Redesigning a minibinder for a DUF4440 protein

The target is a DUF4440 domain-containing protein from Alphaproteobacteria.

Target sequence: MSGNKQQIIDLETRFWQSMVDKDAKLAKSMIAEECLLTGPMGAMKIDPDRYESLTEEGQWTLRSFKLSDVDVIMPSDEVAVIAYKVHQKGEMKGKPMDMKCADSSTWVRDGRAWKCALHTETMLQNA

Starting minibinder: MWYIIKVILYIERVANGEFEGLNLSEQTRKMVLRILYIYLEEDDGELTEDEKEAAKEIIEFLES

Co-folded model of the target and the binder:
């Protein structure tokens, strides 16, 4: 399964790169019809069209990201879970944003494509 | 930048009358407040009037 795990790492990386590239159509294509989000603000749901509109209308920019401590498990041929640390730098309306987080995504096979059905992000304590 | 998306979705939930207080770590509270203040200070039409009121309610709660 190492090739399948690398495919998932590549998918996650492409999604982060889509934020850098502001490629909302690519990012939208990677999100399941119902995608769950969890974090300190609770549990929420988003769909591909809503994600696209938020990113196109938003005044935020991701400048760079670095994934580390990446691990993938595949409970079946149709479900993959990836977890990692991410150091992301960007801005919102010209004001710098710098965050180190622990993230996870659940990818589910939808025909011949993988779609993100769950994403979690937790801010890490800085050393 | 998932935090910004989550903040917007939370603002919408509160604007629809679904306010629930947040018990945030200090780091997360500061980041959420920073995002909210940026939206309110530089109003470029991104939030409806109801969403602006929701954002203010969230700020009041987080700073109380």
């Amino acid at each position: 399964m190492s090739g399948n795990k690398q495919q998932i790492i590549d998918l996650e990386t492409r999604f982060w790169q889509s934020m850098v590239d502001k490629d909302a159509k690519l990012a939208k294509s990677m999100i399941a019809e119902e995608c769950l989000l969890t974090g300190p603000m609770g549990a929420m749901k988003i769909d591909p069209d809503r994600y696209e509109s938020l990113t196109e209308e938003g005044q935020w920019t991701l400048r760079s990201f670095k994934l580390s401590d990446v691990d993938v498990i595949m409970p079946s041929d149709e479900v993959a879970v990836i977890a990692y640390k991410v150091h992301q730098k960007g801005e919102m309306k010209g004001k710098p944003m710098d965050m180190k987080c622990a993230d996870s995504s659940t990818w589910v096979r939808d025909g011949r494509a993988w779609k993100c059905a769950l994403h979690t992000e937790t801010m890490l304590q800085n050393a | 930048m998932w935090y910004i998306i989550k903040v917007i979705l939370y603002i919408e939930r509160v604007a629809n009358g679904e306010f629930e207080g947040l018990n945030l770590s200090e780091q997360t509270r500061k980041m959420v407040l920073r995002i909210l203040y940026i939206y309110l200070e530089e109003d470029d039409g991104e939030l409806t009037e109801d969403e602006k009121e929701a954002a203010k309610e969230i700020i009041e709660f987080l700073e109380s």

All structures here are computer models, and every effect on binding is predicted from them rather than measured.

Q: Does the Y10V variant retain, exceed or fall short of the starting design's binding?

A: It is predicted to retain it. Tyr10, on the binder's first helix, rests against target Met41. The smaller valine keeps that contact and also meets target Met44, which suggests that a nonpolar side chain can serve here without a ring. The starting design remains the incumbent, the best design so far and the base for the next step.

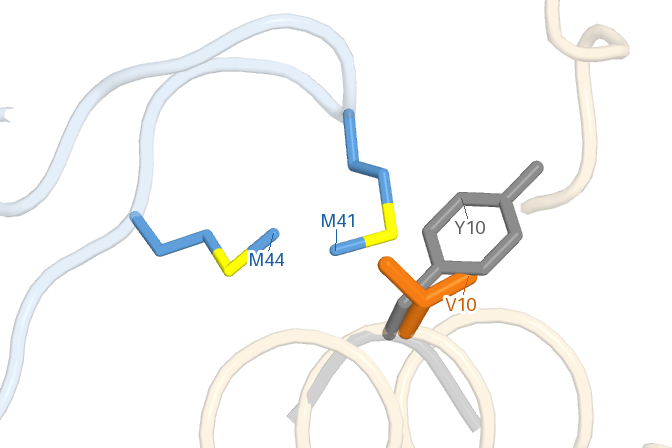
Y10V beside target Met41 and Met44, with the old side chain in gray, the new one in orange and target residues in blue. These views use one predicted model apiece and draw its polar contacts as dashes; a bond that most other predictions lack is treated as absent in the text.

Q: Is E42D favourable or unfavourable for binding?

A: Neither; it looks neutral in the prediction. Glu42 sits in a binder loop, contacting target Lys93 and forming a salt bridge with target Lys95. The shorter aspartate holds on to Lys93 but loses the bridge. Binder Glu41 pairs with Lys95 instead, which may cover the loss. The replacement is not kept.

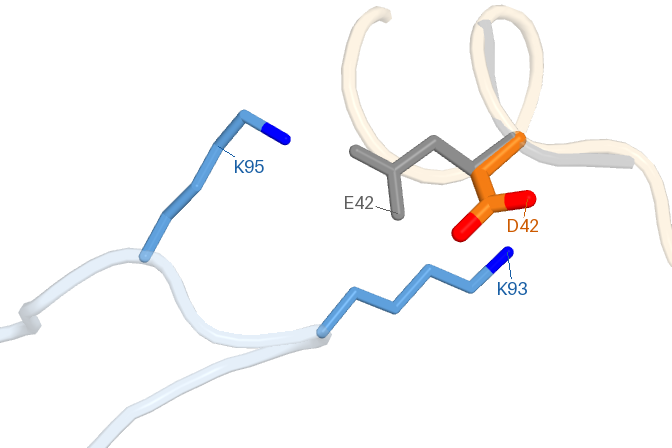
E42D with target Lys93 and Lys95.

Q: Suppose someone swaps in R34Y. Would that be an upgrade?

A: No, the prediction is more of a wash. Arg34, on the binder's second helix, hydrogen bonds to the backbone of target Pro96. Tyrosine preserves that bond and also leans against the proline, but the added contact brings no clear benefit, and Arg34 stays.

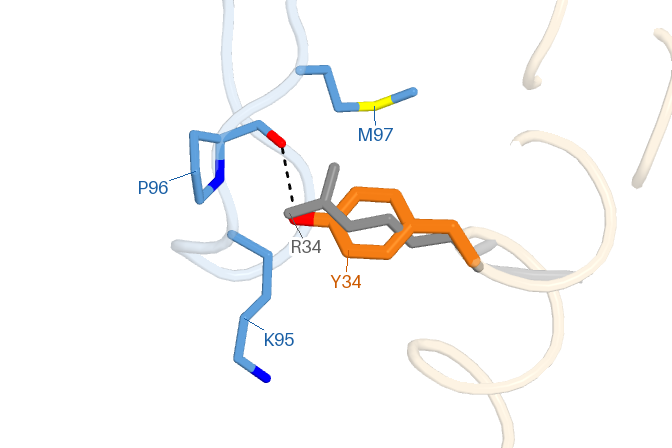
R34Y with target Lys95, Pro96 and Met97.

Q: How would L22M change the binder's engagement with the target?

A: It leaves predicted engagement about the same. Leu22 lies in the loop between the binder's first two helices and touches target Met41, as does the methionine that replaces it. These similarly sized hydrophobic side chains seem to do the same job, and the incumbent stands.

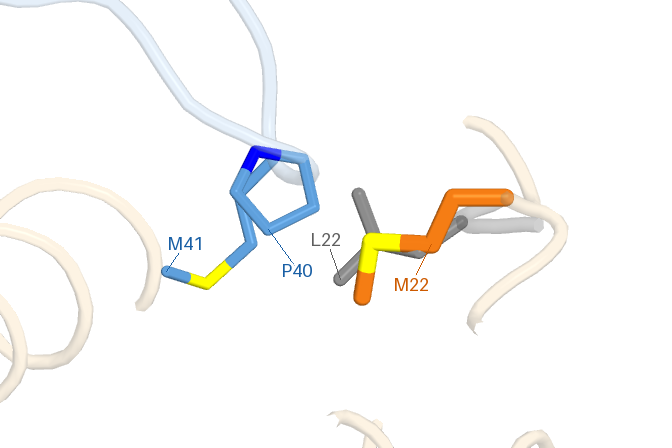
L22M with target Pro40 and Met41.

Q: How does the R34K variant stack up against the incumbent?

A: Roughly level in predicted binding. Lysine keeps both the positive charge and the hydrogen bond to the backbone of target Pro96, while also lying against target Met97. This conservative replacement is not carried forward.

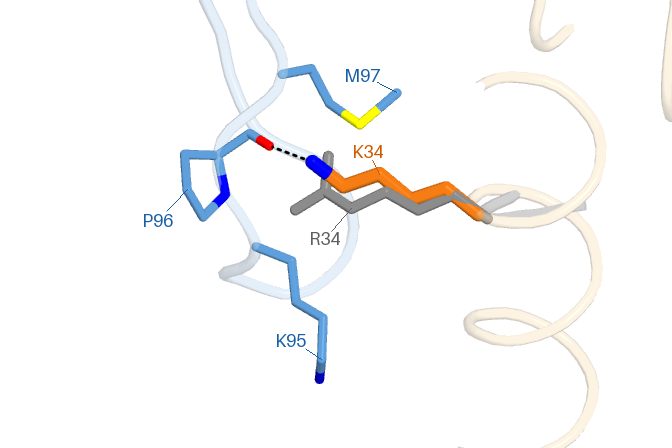
R34K with target Lys95, Pro96 and Met97.

Q: Does R34F match, exceed or fall short of the incumbent's binding?

A: It is expected to match it. Phenylalanine has no side-chain donor, so the bond to target Pro96 disappears, and the ring settles against target Lys95 and Met97. Either the new packing offsets the loss or the bond contributes little to begin with. The incumbent is unchanged.

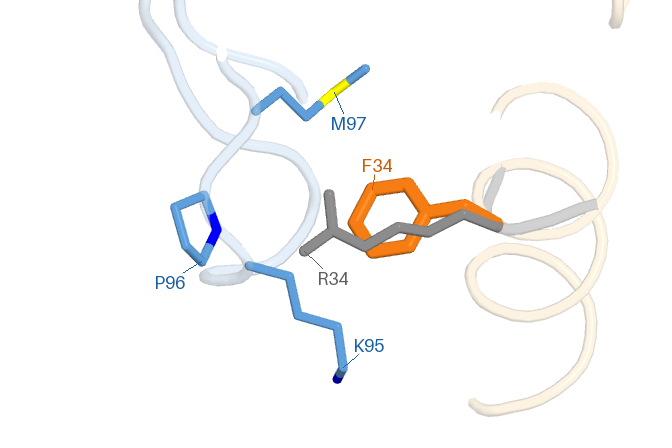
R34F with target Lys95, Pro96 and Met97.

Q: Would M31Y be favourable or unfavourable?

A: Neither, as computed. Met31, on the binder's second helix, sits against a hydrophobic patch formed by target Met97, Met99 and Met123. Tyrosine covers the same patch and extends to target Asp98, hydrogen bonding to its backbone. A new hydrogen bond often just replaces one to water, which may be why nothing is gained. Met31 stays.

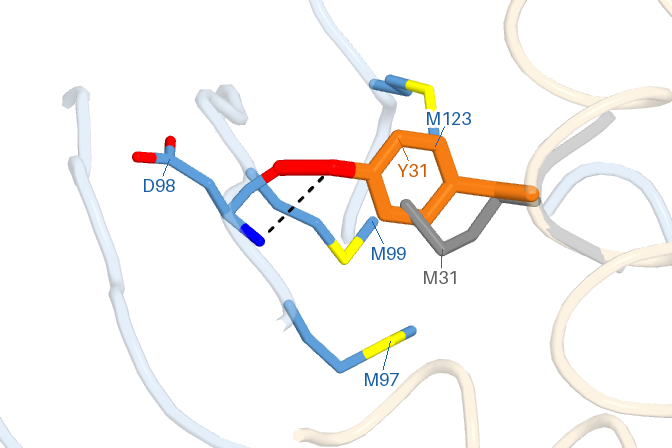
M31Y with target Met97, Asp98, Met99 and Met123.

Q: Suppose I4L goes in. Is that an upgrade for binding?

A: No, it is predicted to be a wash. Ile4, near the start of the binder's first helix, nestles against target Trp60 and Met92, and its isomer leucine reaches the same partners. Nearby contacts shuffle, with binder Ile5 trading target Trp60 for Leu54, but either shape appears to fit. The incumbent keeps Ile4.

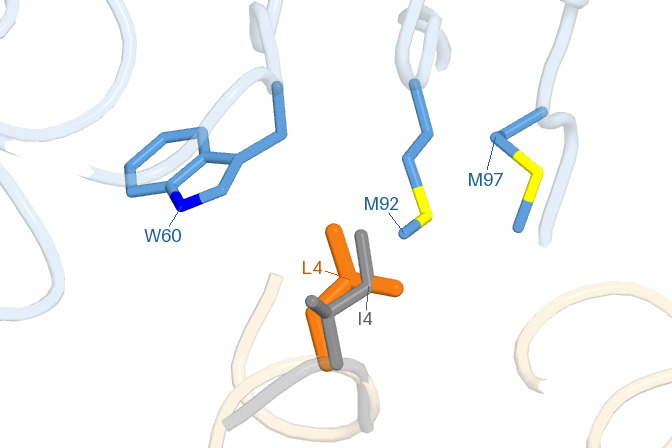
I4L with target Trp60, Met92 and Met97.

Q: What does M31V do to engagement with the target?

A: Modelled engagement is essentially unchanged. The short valine still touches target Met123 but no longer reaches Met97 or Met99, and binder Tyr3 also loses touch with Met99. Full coverage of this methionine patch therefore seems dispensable. The replacement is set aside.

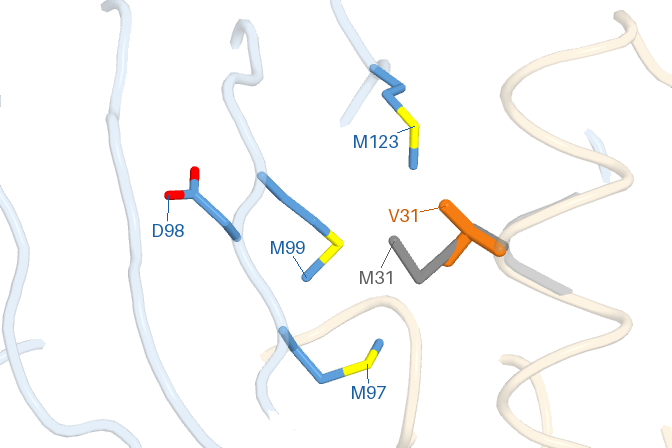
M31V with target Met97, Asp98, Met99 and Met123.

Q: How does M31D compare with the incumbent on binding?

A: It is predicted to fall behind. Like valine, aspartate retains only target Met123, so shorter reach alone is an unlikely cause. Methionine, tyrosine and valine are all uncharged, and the likelier problem is a carboxylate giving up water beside a greasy surface. Binder Trp2 also loses contact with target Glu121, and binder Lys6 with target Met41 and Met44. Met31 remains.

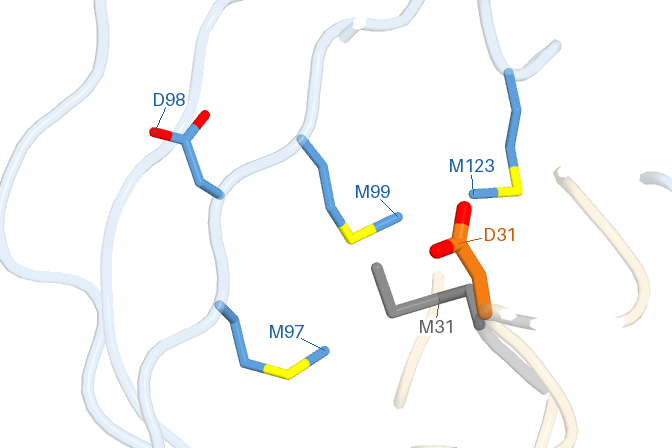
M31D with target Met97, Asp98, Met99 and Met123.

Q: Does the V7K variant retain, exceed or fall short of the incumbent's binding?

A: It falls far short in the prediction. Val7, on the binder's first helix, presses against target Met41. With lysine there, the modelling finds no reliable bound arrangement, so there are no new contacts to read. A long, charged side chain plausibly cannot fit a snug nonpolar site, or it may disturb the binder's own fold. Val7 is retained.

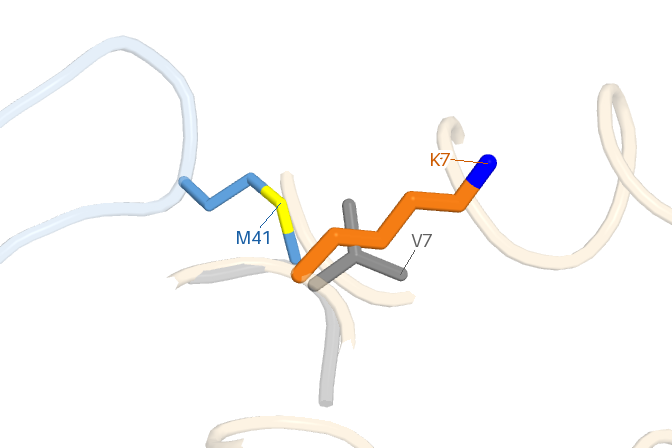
V7K with target Met41.

Q: Is I8K favourable or unfavourable for binding?

A: Favourable, according to the prediction. Ile8, on the binder's first helix, touches target Leu54. Lysine gives that up and lies near target Arg50, a like charge that would ordinarily repel it, so the local contacts do not explain the gain. Elsewhere, binder Glu41 gains a salt bridge to target Lys95 and binder Ile5 leaves target Trp60, but each shift also appears in an earlier neutral step. The I8K variant becomes the incumbent.

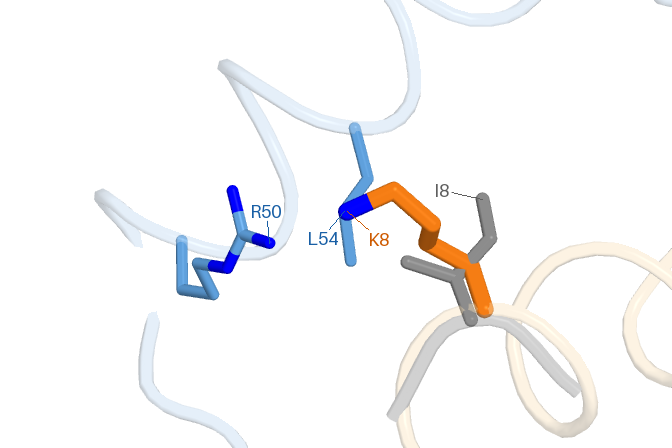
I8K with target Arg50 and Leu54.

Q: Suppose someone now swaps in K6M. Would that be an upgrade?

A: Yes, a predicted upgrade. In the incumbent, Lys6 of the first helix lies against target Leu37 and Met41 and hydrogen bonds to the backbone of target Thr38. Methionine loses that bond and Met41, keeps Leu37, and adds target Gly39 and Met44. A flexible, uncharged chain probably suits this largely nonpolar stretch better than a charged one.

Other changes may contribute: binder Ile5 returns to target Trp60, while binder Ile38 and Asp44 gain hydrogen bonds to target Lys93 and Gln59, respectively. The incumbent now carries both K6M and I8K.

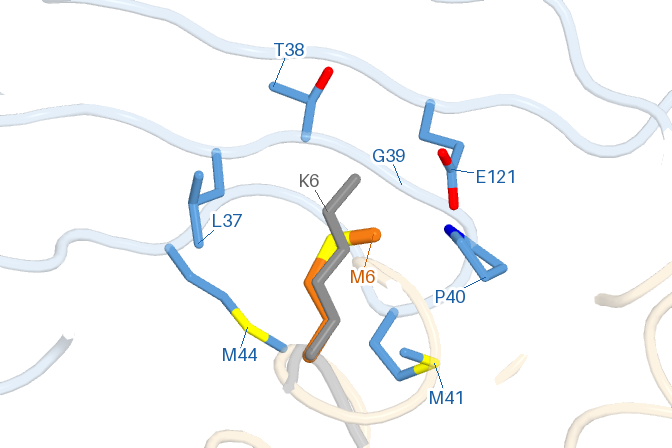
K6M with target Leu37, Thr38, Gly39, Pro40, Met41, Met44 and Glu121.

Q: How would V32W change the binder's engagement?

A: It is predicted to weaken it. Val32, on the binder's second helix, only grazes target Pro40 and Met41. Tryptophan makes full contact with Met41, but binder Val7 loses its own hold on that residue, and binder Met6 shifts from target Met44 to Met41. The bulky ring seems to crowd a site that is already filled. Val32 stays.

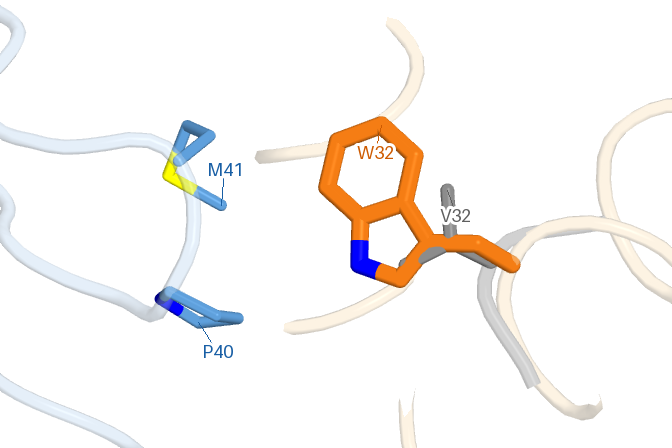
V32W with target Pro40 and Met41.

Q: Where does E42K stand against the incumbent?

A: Roughly level in computed binding. In the current model, binder Glu42 merely brushes target Lys93 from its loop, and lysine does the same. Reversing the charge next to a target lysine might be expected to hurt, but the position is probably too peripheral to matter much. The replacement is not adopted.

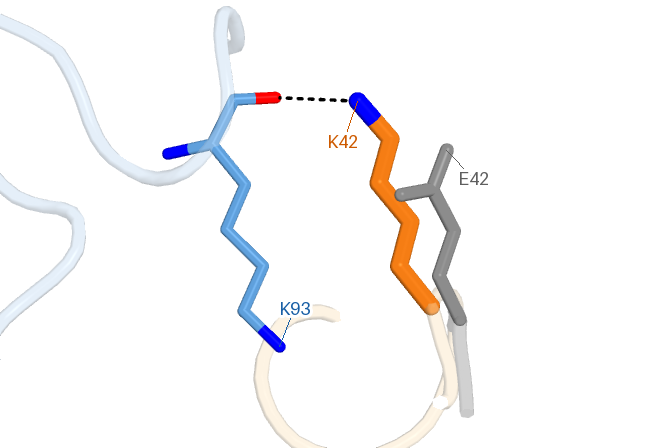
E42K with target Lys93.

Q: With K6M and I8K in place, does R34K retain, exceed or fall short of the incumbent's binding?

A: It is predicted to retain it. As before, lysine maintains the hydrogen bond to the backbone of target Pro96 and adds contact with target Met97. A backbone hydrogen bond between binder Tyr39 and target Lys93 is lost, with no clear net effect. Arg34 stays.

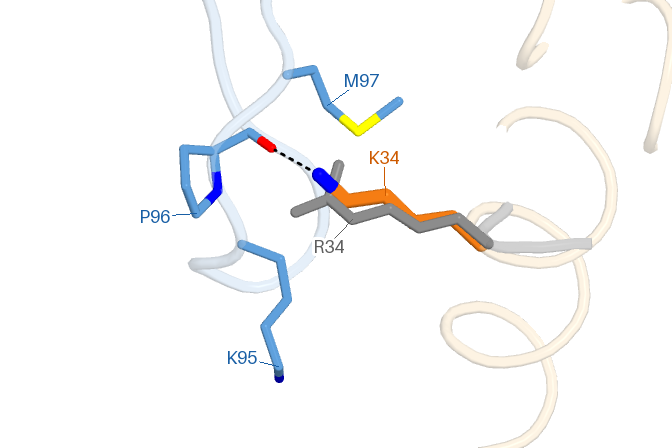
R34K alongside target Lys95, Pro96 and Met97.

The best design overall is the starting sequence with K6M and I8K. It is predicted to bind far better than the start, and its interface is modelled with confidence.

Final minibinder: MWYIIMVKLYIERVANGEFEGLNLSEQTRKMVLRILYIYLEEDDGELTEDEKEAAKEIIEFLES

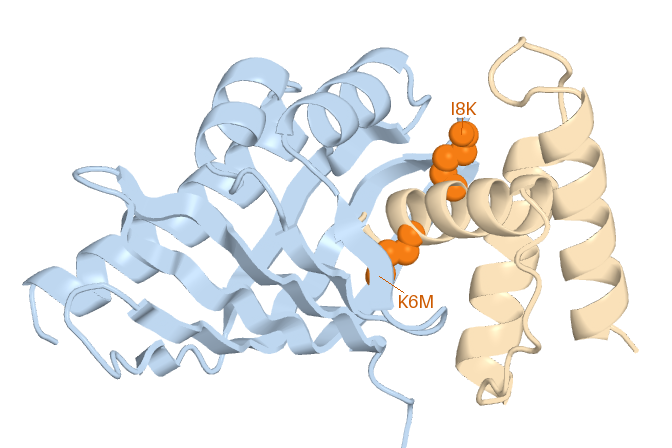
The whole final complex, with the target in pale blue, the binder in pale orange and the changed side chains, Met6 and Lys8, as orange spheres.

The predictions favour a binder that meets this methionine-rich target with a mostly nonpolar face. At the start of the chain, binder Trp2 sits among target Phe15, Trp16, Leu37 and Tyr51 and hydrogen bonds to His119, while binder Tyr3 lies against target Pro40, Met99 and Met123. Binder Ile35, Ile38 and Tyr39 gather around target Met92. Acidic binder residues add salt bridges: Glu12 to target Arg50, Glu41 to target Lys95, and Asp44 and Glu46 to target Lys93. None of these positions is varied, so their importance is inferred from the models alone.

Among the binder positions tested, the predictions prefer methionine to lysine at 6, valine to lysine at 7 and, for unclear reasons, lysine to isoleucine at 8. Position 31 accepts uncharged side chains of quite different sizes. Positions 4, 10 and 22 tolerate the hydrophobic alternatives tried, and 34 and 42 are indifferent even to changes in charge. The things to avoid, by these predictions, are a bulky ring at 32 and charged side chains at 6, 31 and especially 7, where the binder faces the target's methionines.